Engineer: The target is the parvovirus coat protein VP1-like protein from Paraliobacillus: MPCYPGYRYCGPDCSGPGTPVNRLDAICIEHDACYRRYGQKVCDDIFLRQTSRLANQPNKIGRDARFMNRVIGNKRNRY

The starting binder is a nanobody: QVQLQESGGGLVQAGGSLRLSCTASGRTFSIYSMGWFRQAPGKEREFVATVYWLTGYADYADSVKGRFTISRDNAKNTVYLQMNSLKPEDTAVYYCAAEALTPRTNLTSYDYWGQGTQVTVSS

The predicted pose of the binder on its target:
């Protein structure tokens, strides 16, 4: 599956390359690194906190953060 | 429990520089991010900068981009804020904050906060 449009690290099987394109992409690369060292549950929990802080911005990052928060939240409920 | 200790605040003239430090101590925990917030008298606390611990990438408030640089030293559990080209508008109490890797579901703020260090920029 490709990266979400406009991102280098956000999306299923999405691992760059290059510099994260914005702060949400930086959250995504840190989340990828978290998965390599820690379990999915703890990494998804902190991802949800970080995207929730961005979700109220009235711009593209805010809309994308809300979307990714919903995707990861739905996945986490299946644990 | 974890304690955050800031240092490096003080009085500086406009155009000057200061370097803030924040060290995390206490029980073993895994830092996920550390950053800086500031609060001027009568204003809400505002985001300044953060650095992610695993990747080292940083993010900044628009008002400080190009002037402030955040960095980390993983071995010392320490984050630094290099503040250049300081303006009177940067006058505030600067707070260190840390987000720990924990199995929690809903936090509206960072897990740990320092006591704050005063930065005063005179014109």
């Amino acid at each position: 599956m490709p990266c979400y449009p406009g991102y280098r690290y956000c999306g299923p099987d999405c691992s760059g390359p290059g510099t994260p394109v914005n702060r949400l992409d930086a959250i995504c690369i840190e989340h990828d690194a978290c998965y390599r060292r820690y379990g999915q549950k703890v990494c998804d929990d902190i991802f949800l906190r970080q995207t929730s802080r961005l979700a109220n911005q009235p711009n593209k990052i805010g809309r994308d953060a809300r979307f990714m928060n919903r995707v990861i939240g739905n996945k986490r409920n299946r644990y | 429990q974890v304690q955050l200790q800031e240092s490096g605040g003080g009085l500086v003239q406009a155009g000057g520089s200061l370097r803030l430090s924040c060290t995390a101590s206490g029980r073993t925990f895994s830092i996920y991010s550390m950053g800086w917030f500031r609060q001027a008298p009568g204003k809400e606390r505002e985001f300044v900068a953060t650095v992610y611990w695993l990747t080292g990438y940083a993010d900044y408030a628009d008002s400080v981009k190009g002037r402030f640089t955040i960095s980390r030293d993983n071995a010392k559990n320490t984050v630094y804020l290099q503040m250049n080209s300081l303006k009177p508008e940067d006058t505030a109490v600067y707070y260190c904050a840390a987000e720990a890797l924990t199995p929690r579901t809903n936090l509206t703020s960072y897990d740990y906060w320092g006591q704050g260090t005063q930065v005063t920029v005179s014109s």

Where do they meet?

Analyst: Mostly along target helices. Numbering each chain sequentially, without an antibody scheme, the binder's CDR2 loop gathers around target Glu30, its CDR3 faces target Arg49 and Arg53, and its CDR1 supplies Tyr32. Every structure and outcome here comes from prediction rather than measurement. Each candidate is built on and compared with the reference, the best design so far.

Engineer: Is binding preserved with tyrosine 52 to histidine, threonine 105 to arginine and leucine 107 to glutamate?

Analyst: No, predicted binding is greatly reduced. Binder Tyr52 rests on target Ala26 and Glu30, and binder Leu107 on target Arg49, while position 105 has no steady partner. The candidate has no reliable pose, and no single change can be blamed.

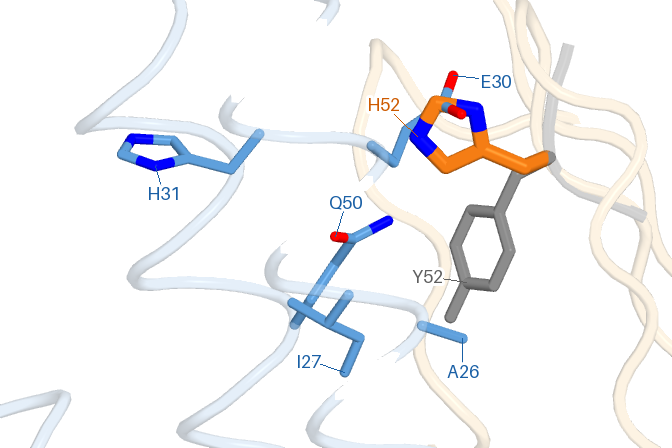
Tyrosine 52 to histidine, overlaid on the reference pose, with the old side chain gray, the new orange, and target residues including Ala26 and Glu30 blue. Each close-up shows one of several predicted models, with close polar atoms joined by dashes; the text counts only contacts that most of the models share.

Engineer: Is the binder improved by proline 103 to arginine?

Analyst: It appears so in the prediction, and this becomes the reference. Neither residue at this CDR3 position holds a steady target contact, so the contacts leave the gain unexplained.

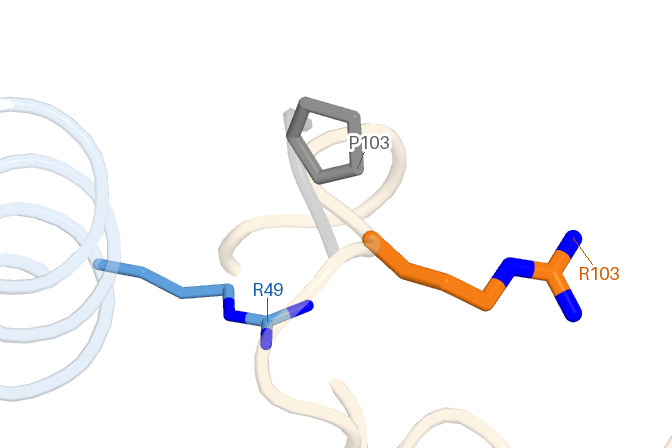
Proline 103 to arginine near target Arg49, with the old binder overlaid on the new pose.

Engineer: With leucine 101 to isoleucine and threonine 108 to valine, would the complex be more or less stable?

Analyst: About equally stable, as modelled, so the reference stays. Isoleucine keeps leucine's packing against target Tyr38 and Val42 and adds Ile46, while position 108 only grazes the target either way. Lost backbone hydrogen bonds to target Arg49 and Arg53 may offset the added contacts.

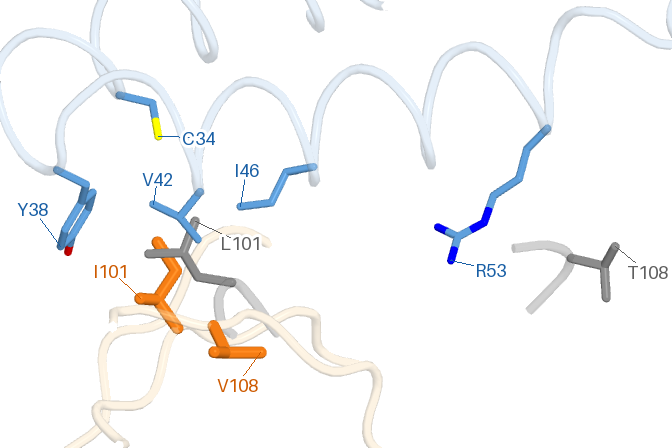
Leucine 101 to isoleucine and threonine 108 to valine, with target Tyr38, Val42 and Arg53.

Engineer: Would asparagine 106 to valine, leucine 107 to isoleucine and serine 109 to valine strengthen the grip?

Analyst: No, they weaken the predicted grip. Position 106 loses its faint contacts, and 107 leaves target Arg49. Binder Val109 packs against target Ile46 and Arg49 but gives up a backbone hydrogen bond to Arg53. Three beta-branched residues may constrain this loop awkwardly.

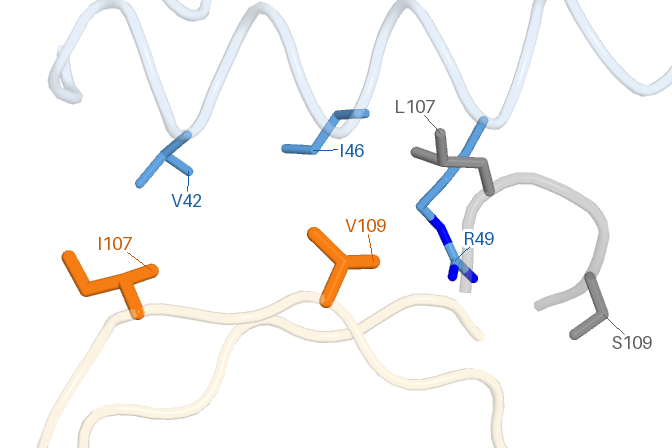
Serine 109 to valine and leucine 107 to isoleucine, overlaid on the new pose near target Val42, Ile46 and Arg49.

Engineer: Describe how the candidate with glutamate 99 to proline binds.

Analyst: It is predicted to bind far more weakly than the reference. Binder Glu99 forms salt bridges with target Arg49 and Arg53 and a hydrogen bond with Gln50. Proline removes the charge and restricts the backbone, and either could explain why no dependable pose emerges.

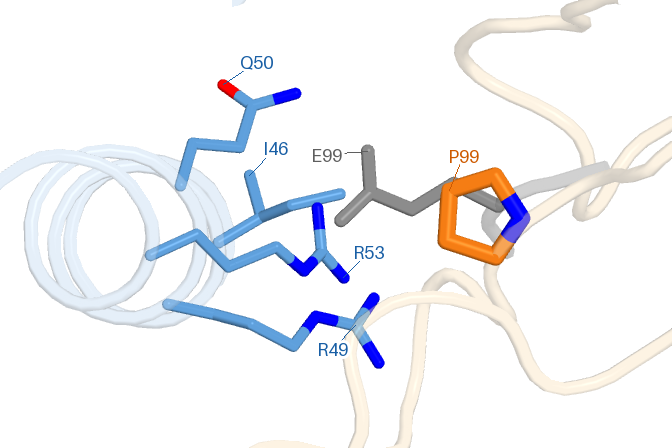
Glutamate 99 to proline, overlaid on the reference pose beside target Arg49, Gln50 and Arg53.

Engineer: What consequence does tyrosine 52 to glutamine have?

Analyst: Computed binding becomes weaker. Glutamine still lies against target Glu30 but loses Ala26, suggesting that the broad aromatic ring covers this helix better than a slim polar chain.

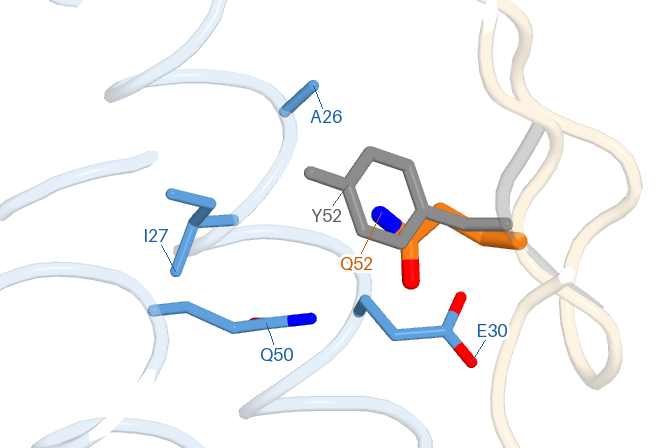
Tyrosine 52 to glutamine, with target Ala26 and Glu30.

Engineer: Is binding preserved with tyrosine 57 to aspartate?

Analyst: No, it is predicted to fall sharply, leaving the pose uncertain. This CDR2 tyrosine covers target Pro20 and Ile29. A short, charged aspartate is probably a poor match for that nonpolar patch.

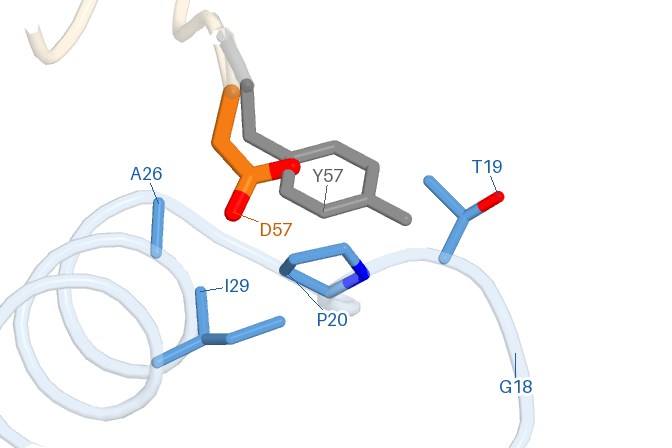
Tyrosine 57 to aspartate, overlaid on the reference pose near target Pro20 and Ile29.

Engineer: Is the binder improved by tyrosine 32 to glutamine with glutamate 99 to leucine?

Analyst: It appears not; modelled binding is far worse, with no trustworthy pose. The ring that touches target Glu30, Cys34, Ile46 and Gln50 is gone, as is the charge paired with the target arginines. Both losses could matter.

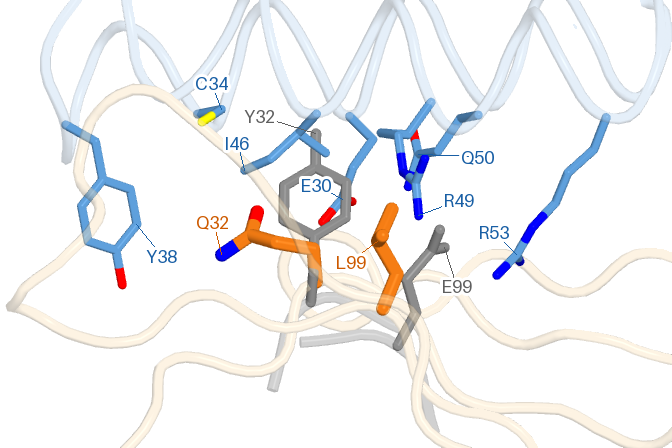
Tyrosine 32 to glutamine and glutamate 99 to leucine, with target Glu30, Ile46, Arg49 and Arg53.

Engineer: If leucine 54 to isoleucine and leucine 107 to tyrosine went in, would the complex be more or less stable?

Analyst: Less stable, by prediction. Binder Tyr107 adds packing against target Leu48 and a hydrogen bond to Arg76. However, position 54 loses target Cys34, and binder Trp53 loses its backbone hydrogen bond to target Glu30. The CDR2 losses may outweigh the CDR3 gains.

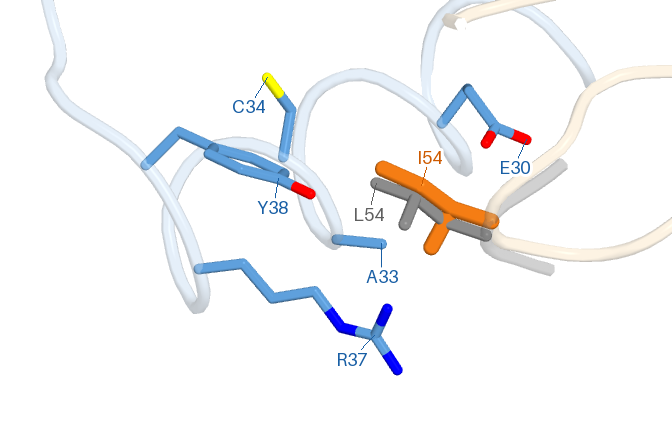
Leucine 54 to isoleucine, with target Glu30, Ala33 and Cys34.

Engineer: Would tyrosine 32 to arginine, tyrosine 52 to asparagine and leucine 54 to valine strengthen the grip?

Analyst: No, the expected grip is far weaker. All three original side chains pack around target Glu30, and replacing them together plausibly dismantles that fit. The candidate cannot be placed with confidence.

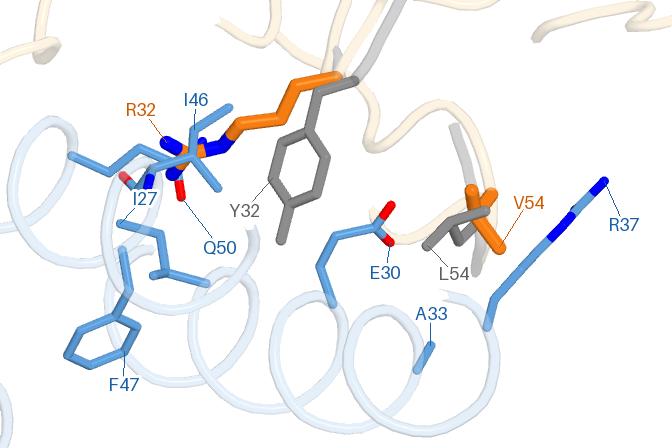
Tyrosine 32 to arginine and leucine 54 to valine, overlaid on the reference pose near target Glu30 and Ala33.

Engineer: How does leucine 54 to valine compare on its own?

Analyst: It is modelled to bind more weakly than the reference. Valine keeps target Ala33 but loses Cys34 and Glu30, and the backbone hydrogen bonds from binder positions 53 and 54 disappear. Leucine's length and shape seem to seat the loop.

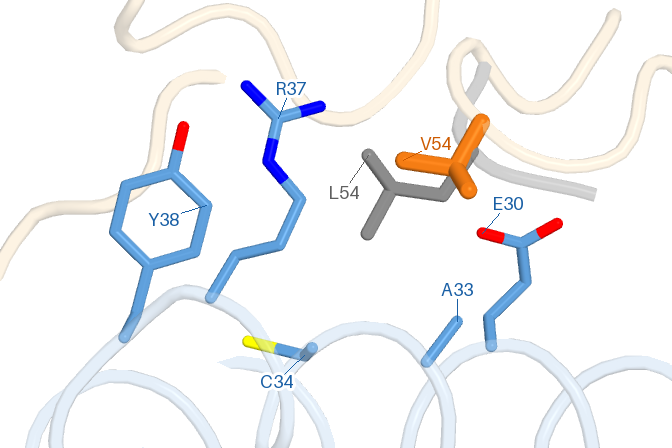
Leucine 54 to valine, with target Glu30, Ala33 and Cys34.

Engineer: What follows from tyrosine 52 to valine, aspartate 59 to glycine and serine 109 to lysine?

Analyst: Predicted binding becomes far weaker, with no settled pose. The binder loses the ring at 52 and the acid that pairs with target Arg23. Position 109, whose backbone bonds to target Arg53, acquires a potentially repelling charge. These effects cannot be separated.

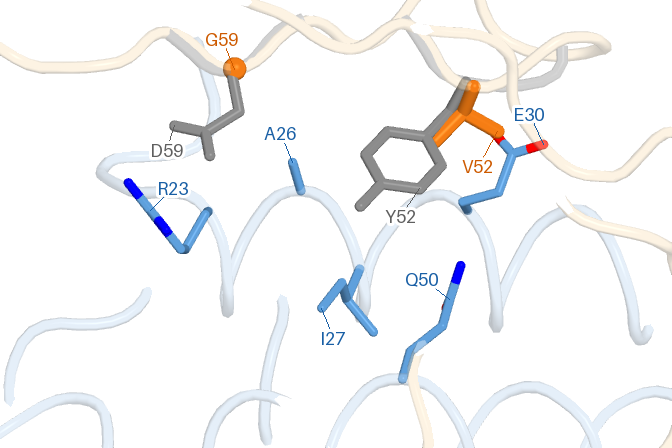
Tyrosine 52 to valine and aspartate 59 to glycine, overlaid on the reference pose near target Arg23 and Glu30.

Engineer: Is binding preserved with leucine 54 to asparagine and tyrosine 57 to lysine?

Analyst: No, computed binding is greatly reduced, and the pose is unreliable. The original residues cover nonpolar target surface at Ala33, Cys34, Pro20 and Ile29, where polar or charged replacements are probably costly to bury.

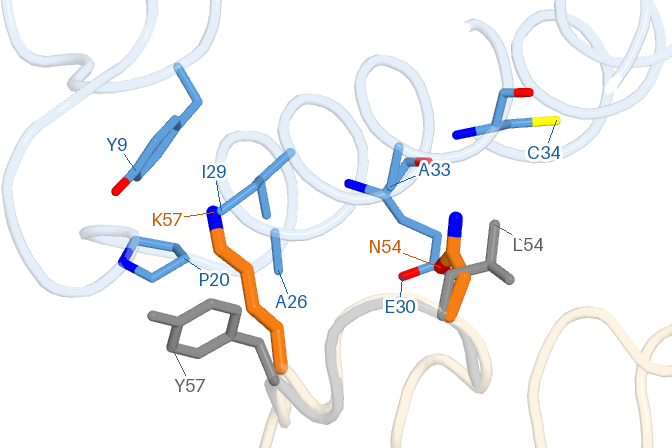
Leucine 54 to asparagine and tyrosine 57 to lysine, overlaid on the reference pose near target Pro20, Ile29 and Ala33.

Engineer: Is the binder improved by leucine 54 to methionine, arginine 103 to serine and arginine 104 to glycine?

Analyst: It appears not; predicted binding worsens. Methionine reaches target Ala33 and Cys34, but binder positions 53 and 54 again lose their backbone bonds to target Glu30, so hydrophobicity alone may not suffice. Positions 103 and 104 make at most glancing contact before or after, though they could contribute.

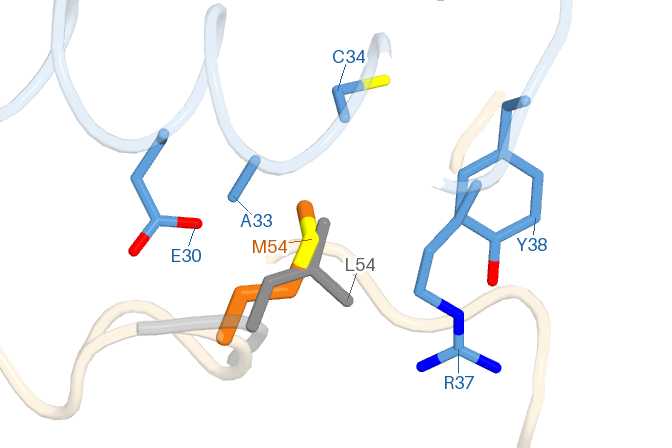
Leucine 54 to methionine, with target Glu30, Ala33 and Cys34.

Engineer: With serine 33 to isoleucine and leucine 107 to proline, would the complex be more or less stable?

Analyst: Far less stable, as modelled. Position 33 still just brushes target Gln50, while 107 trades packing against target Arg49 for a backbone bond to Arg53. Binder Tyr32 loses target Glu30 and Cys34, and binder Trp53 loses its backbone bond, suggesting the disturbance spreads across the loops.

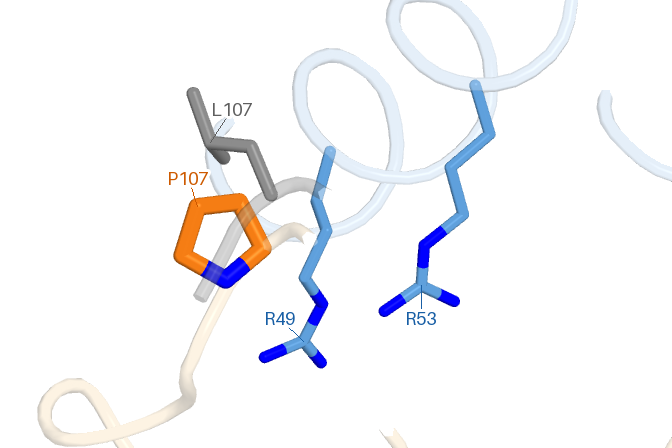
Leucine 107 to proline, with target Arg49 and Arg53.

Engineer: Would tyrosine 32 to tryptophan, leucine 54 to glutamate and serine 109 to tyrosine strengthen the grip?

Analyst: No, the predicted grip is much weaker, with no convincing pose. Glutamate at 54 may repel target Glu30. The larger side chains could also crowd the packed site at 32 or disturb the backbone bond from 109 to target Arg53.

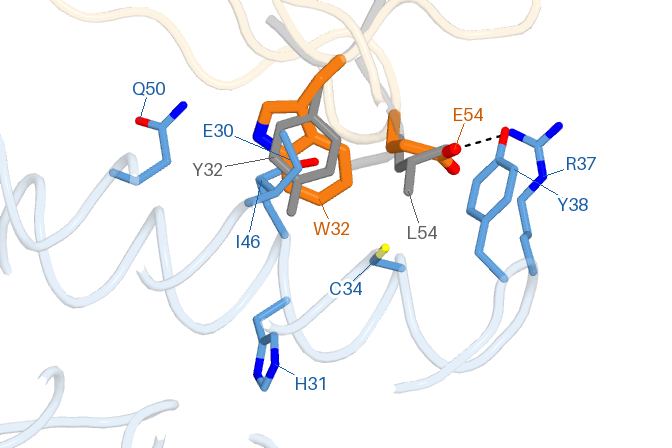
Tyrosine 32 to tryptophan and leucine 54 to glutamate, with target Glu30, Cys34 and Ile46.

Engineer: Describe binding with tyrosine 57 to valine, glutamate 99 to lysine and aspartate 111 to glutamate.

Analyst: It is expected to be far weaker than in the reference. Valine offers less surface to target Pro20 and Ile29, lysine reverses the charge facing target Arg49 and Arg53, and position 111 lengthens another acid paired with Arg49. Without a reliable pose, these remain possible causes.

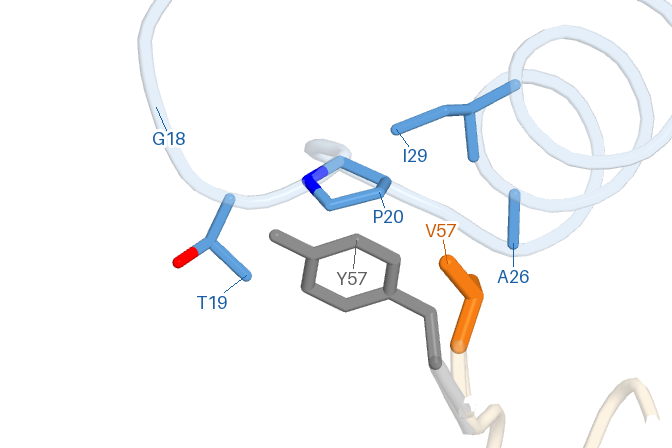
Tyrosine 57 to valine, overlaid on the reference pose near target Pro20 and Ile29.

Engineer: What consequence do serine 33 to glycine, threonine 105 to tyrosine and leucine 107 to serine have?

Analyst: Predicted binding becomes stronger, and all three enter the reference. Position 105, previously unengaged, now rests against target Asp45, while 33 loses its faint contact and 107 only skims target Arg49. Binder Tyr32 gains a hydrogen bond to target Glu30, and binder Arg103 a salt bridge to target Asp45. The smaller residues may let the loops settle as the ring adds surface, but credit belongs to the set.

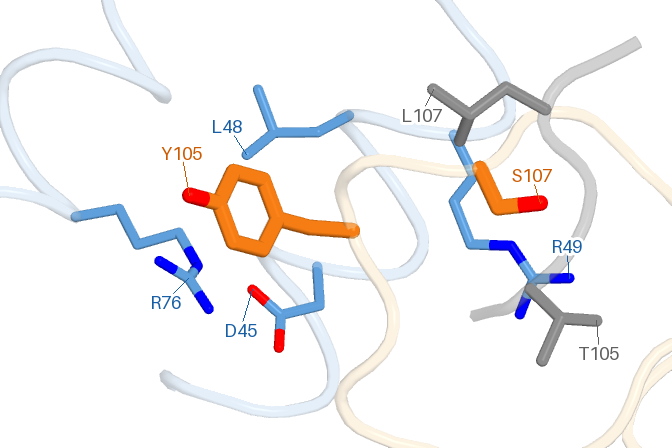
Leucine 107 to serine and threonine 105 to tyrosine, with target Asp45, Leu48 and Arg49.

Engineer: Is binding preserved with threonine 108 to glycine and serine 109 to alanine?

Analyst: Preserved and improved, by prediction, so both are kept. Binder Gly108 retains the backbone hydrogen bond to target Arg53 and adds one to Ser52, perhaps through glycine's flexibility. Position 109 still only grazes target Arg53, which gains a hydrogen bond with binder Tyr110. The improvement comes although binder Arg103 loses its salt bridge, and it and Arg104 lie near target arginines.

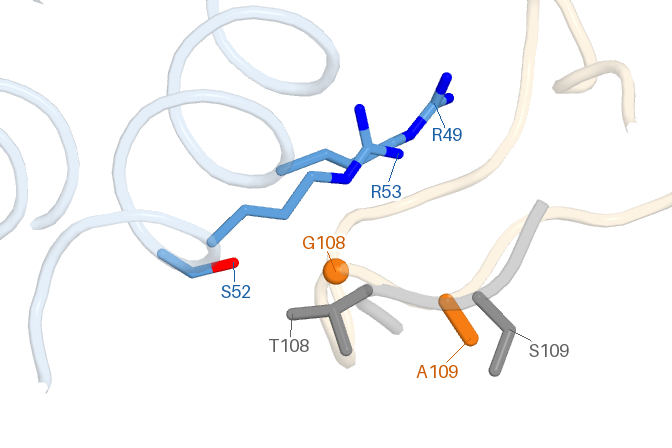
Threonine 108 to glycine and serine 109 to alanine, with target Arg49, Ser52 and Arg53.

Engineer: Which design is best overall?

Analyst: The one carrying Gly33, Arg103, Tyr105, Ser107, Gly108 and Ala109, predicted to bind far better than the start: QVQLQESGGGLVQAGGSLRLSCTASGRTFSIYGMGWFRQAPGKEREFVATVYWLTGYADYADSVKGRFTISRDNAKNTVYLQMNSLKPEDTAVYYCAAEALTRRYNSGAYDYWGQGTQVTVSS

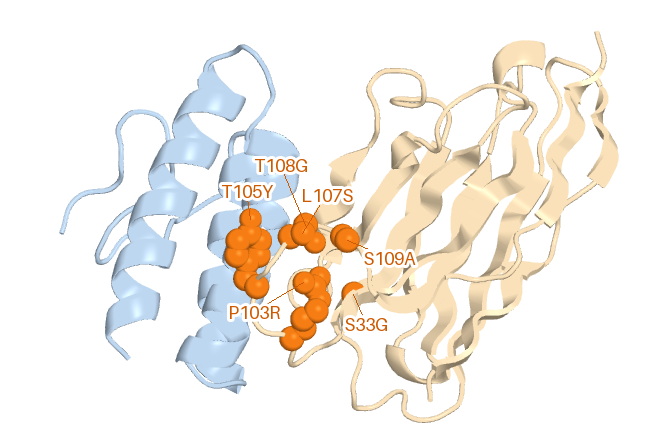
The whole final complex, with the target pale blue, the binder pale orange and side chains that differ from the start as orange spheres.

Engineer: What does this target want from a binder?

Analyst: The predictions favor a CDR2 whose backbone at 53 to 55 hydrogen bonds to target Glu30, supported by leucine at 54 and tyrosines at 52 and 57. They also favor glutamate at 99, facing target Arg49 and Arg53. Single changes support those four side chains. Binder Tyr32 and the Asp59 salt bridge look worth keeping, though they are only altered alongside other residues, and a hydrophobic residue at 101 covers target Tyr38 and Val42.

The predicted gains lie mostly in CDR3: arginine at 103, then combinations placing tyrosine at 105 and small residues at 33 and 107 to 109. The predictions disfavor trading away the interface tyrosines, reshaping Leu54, putting charge on the nonpolar patches, or removing the acids that meet the target's arginines.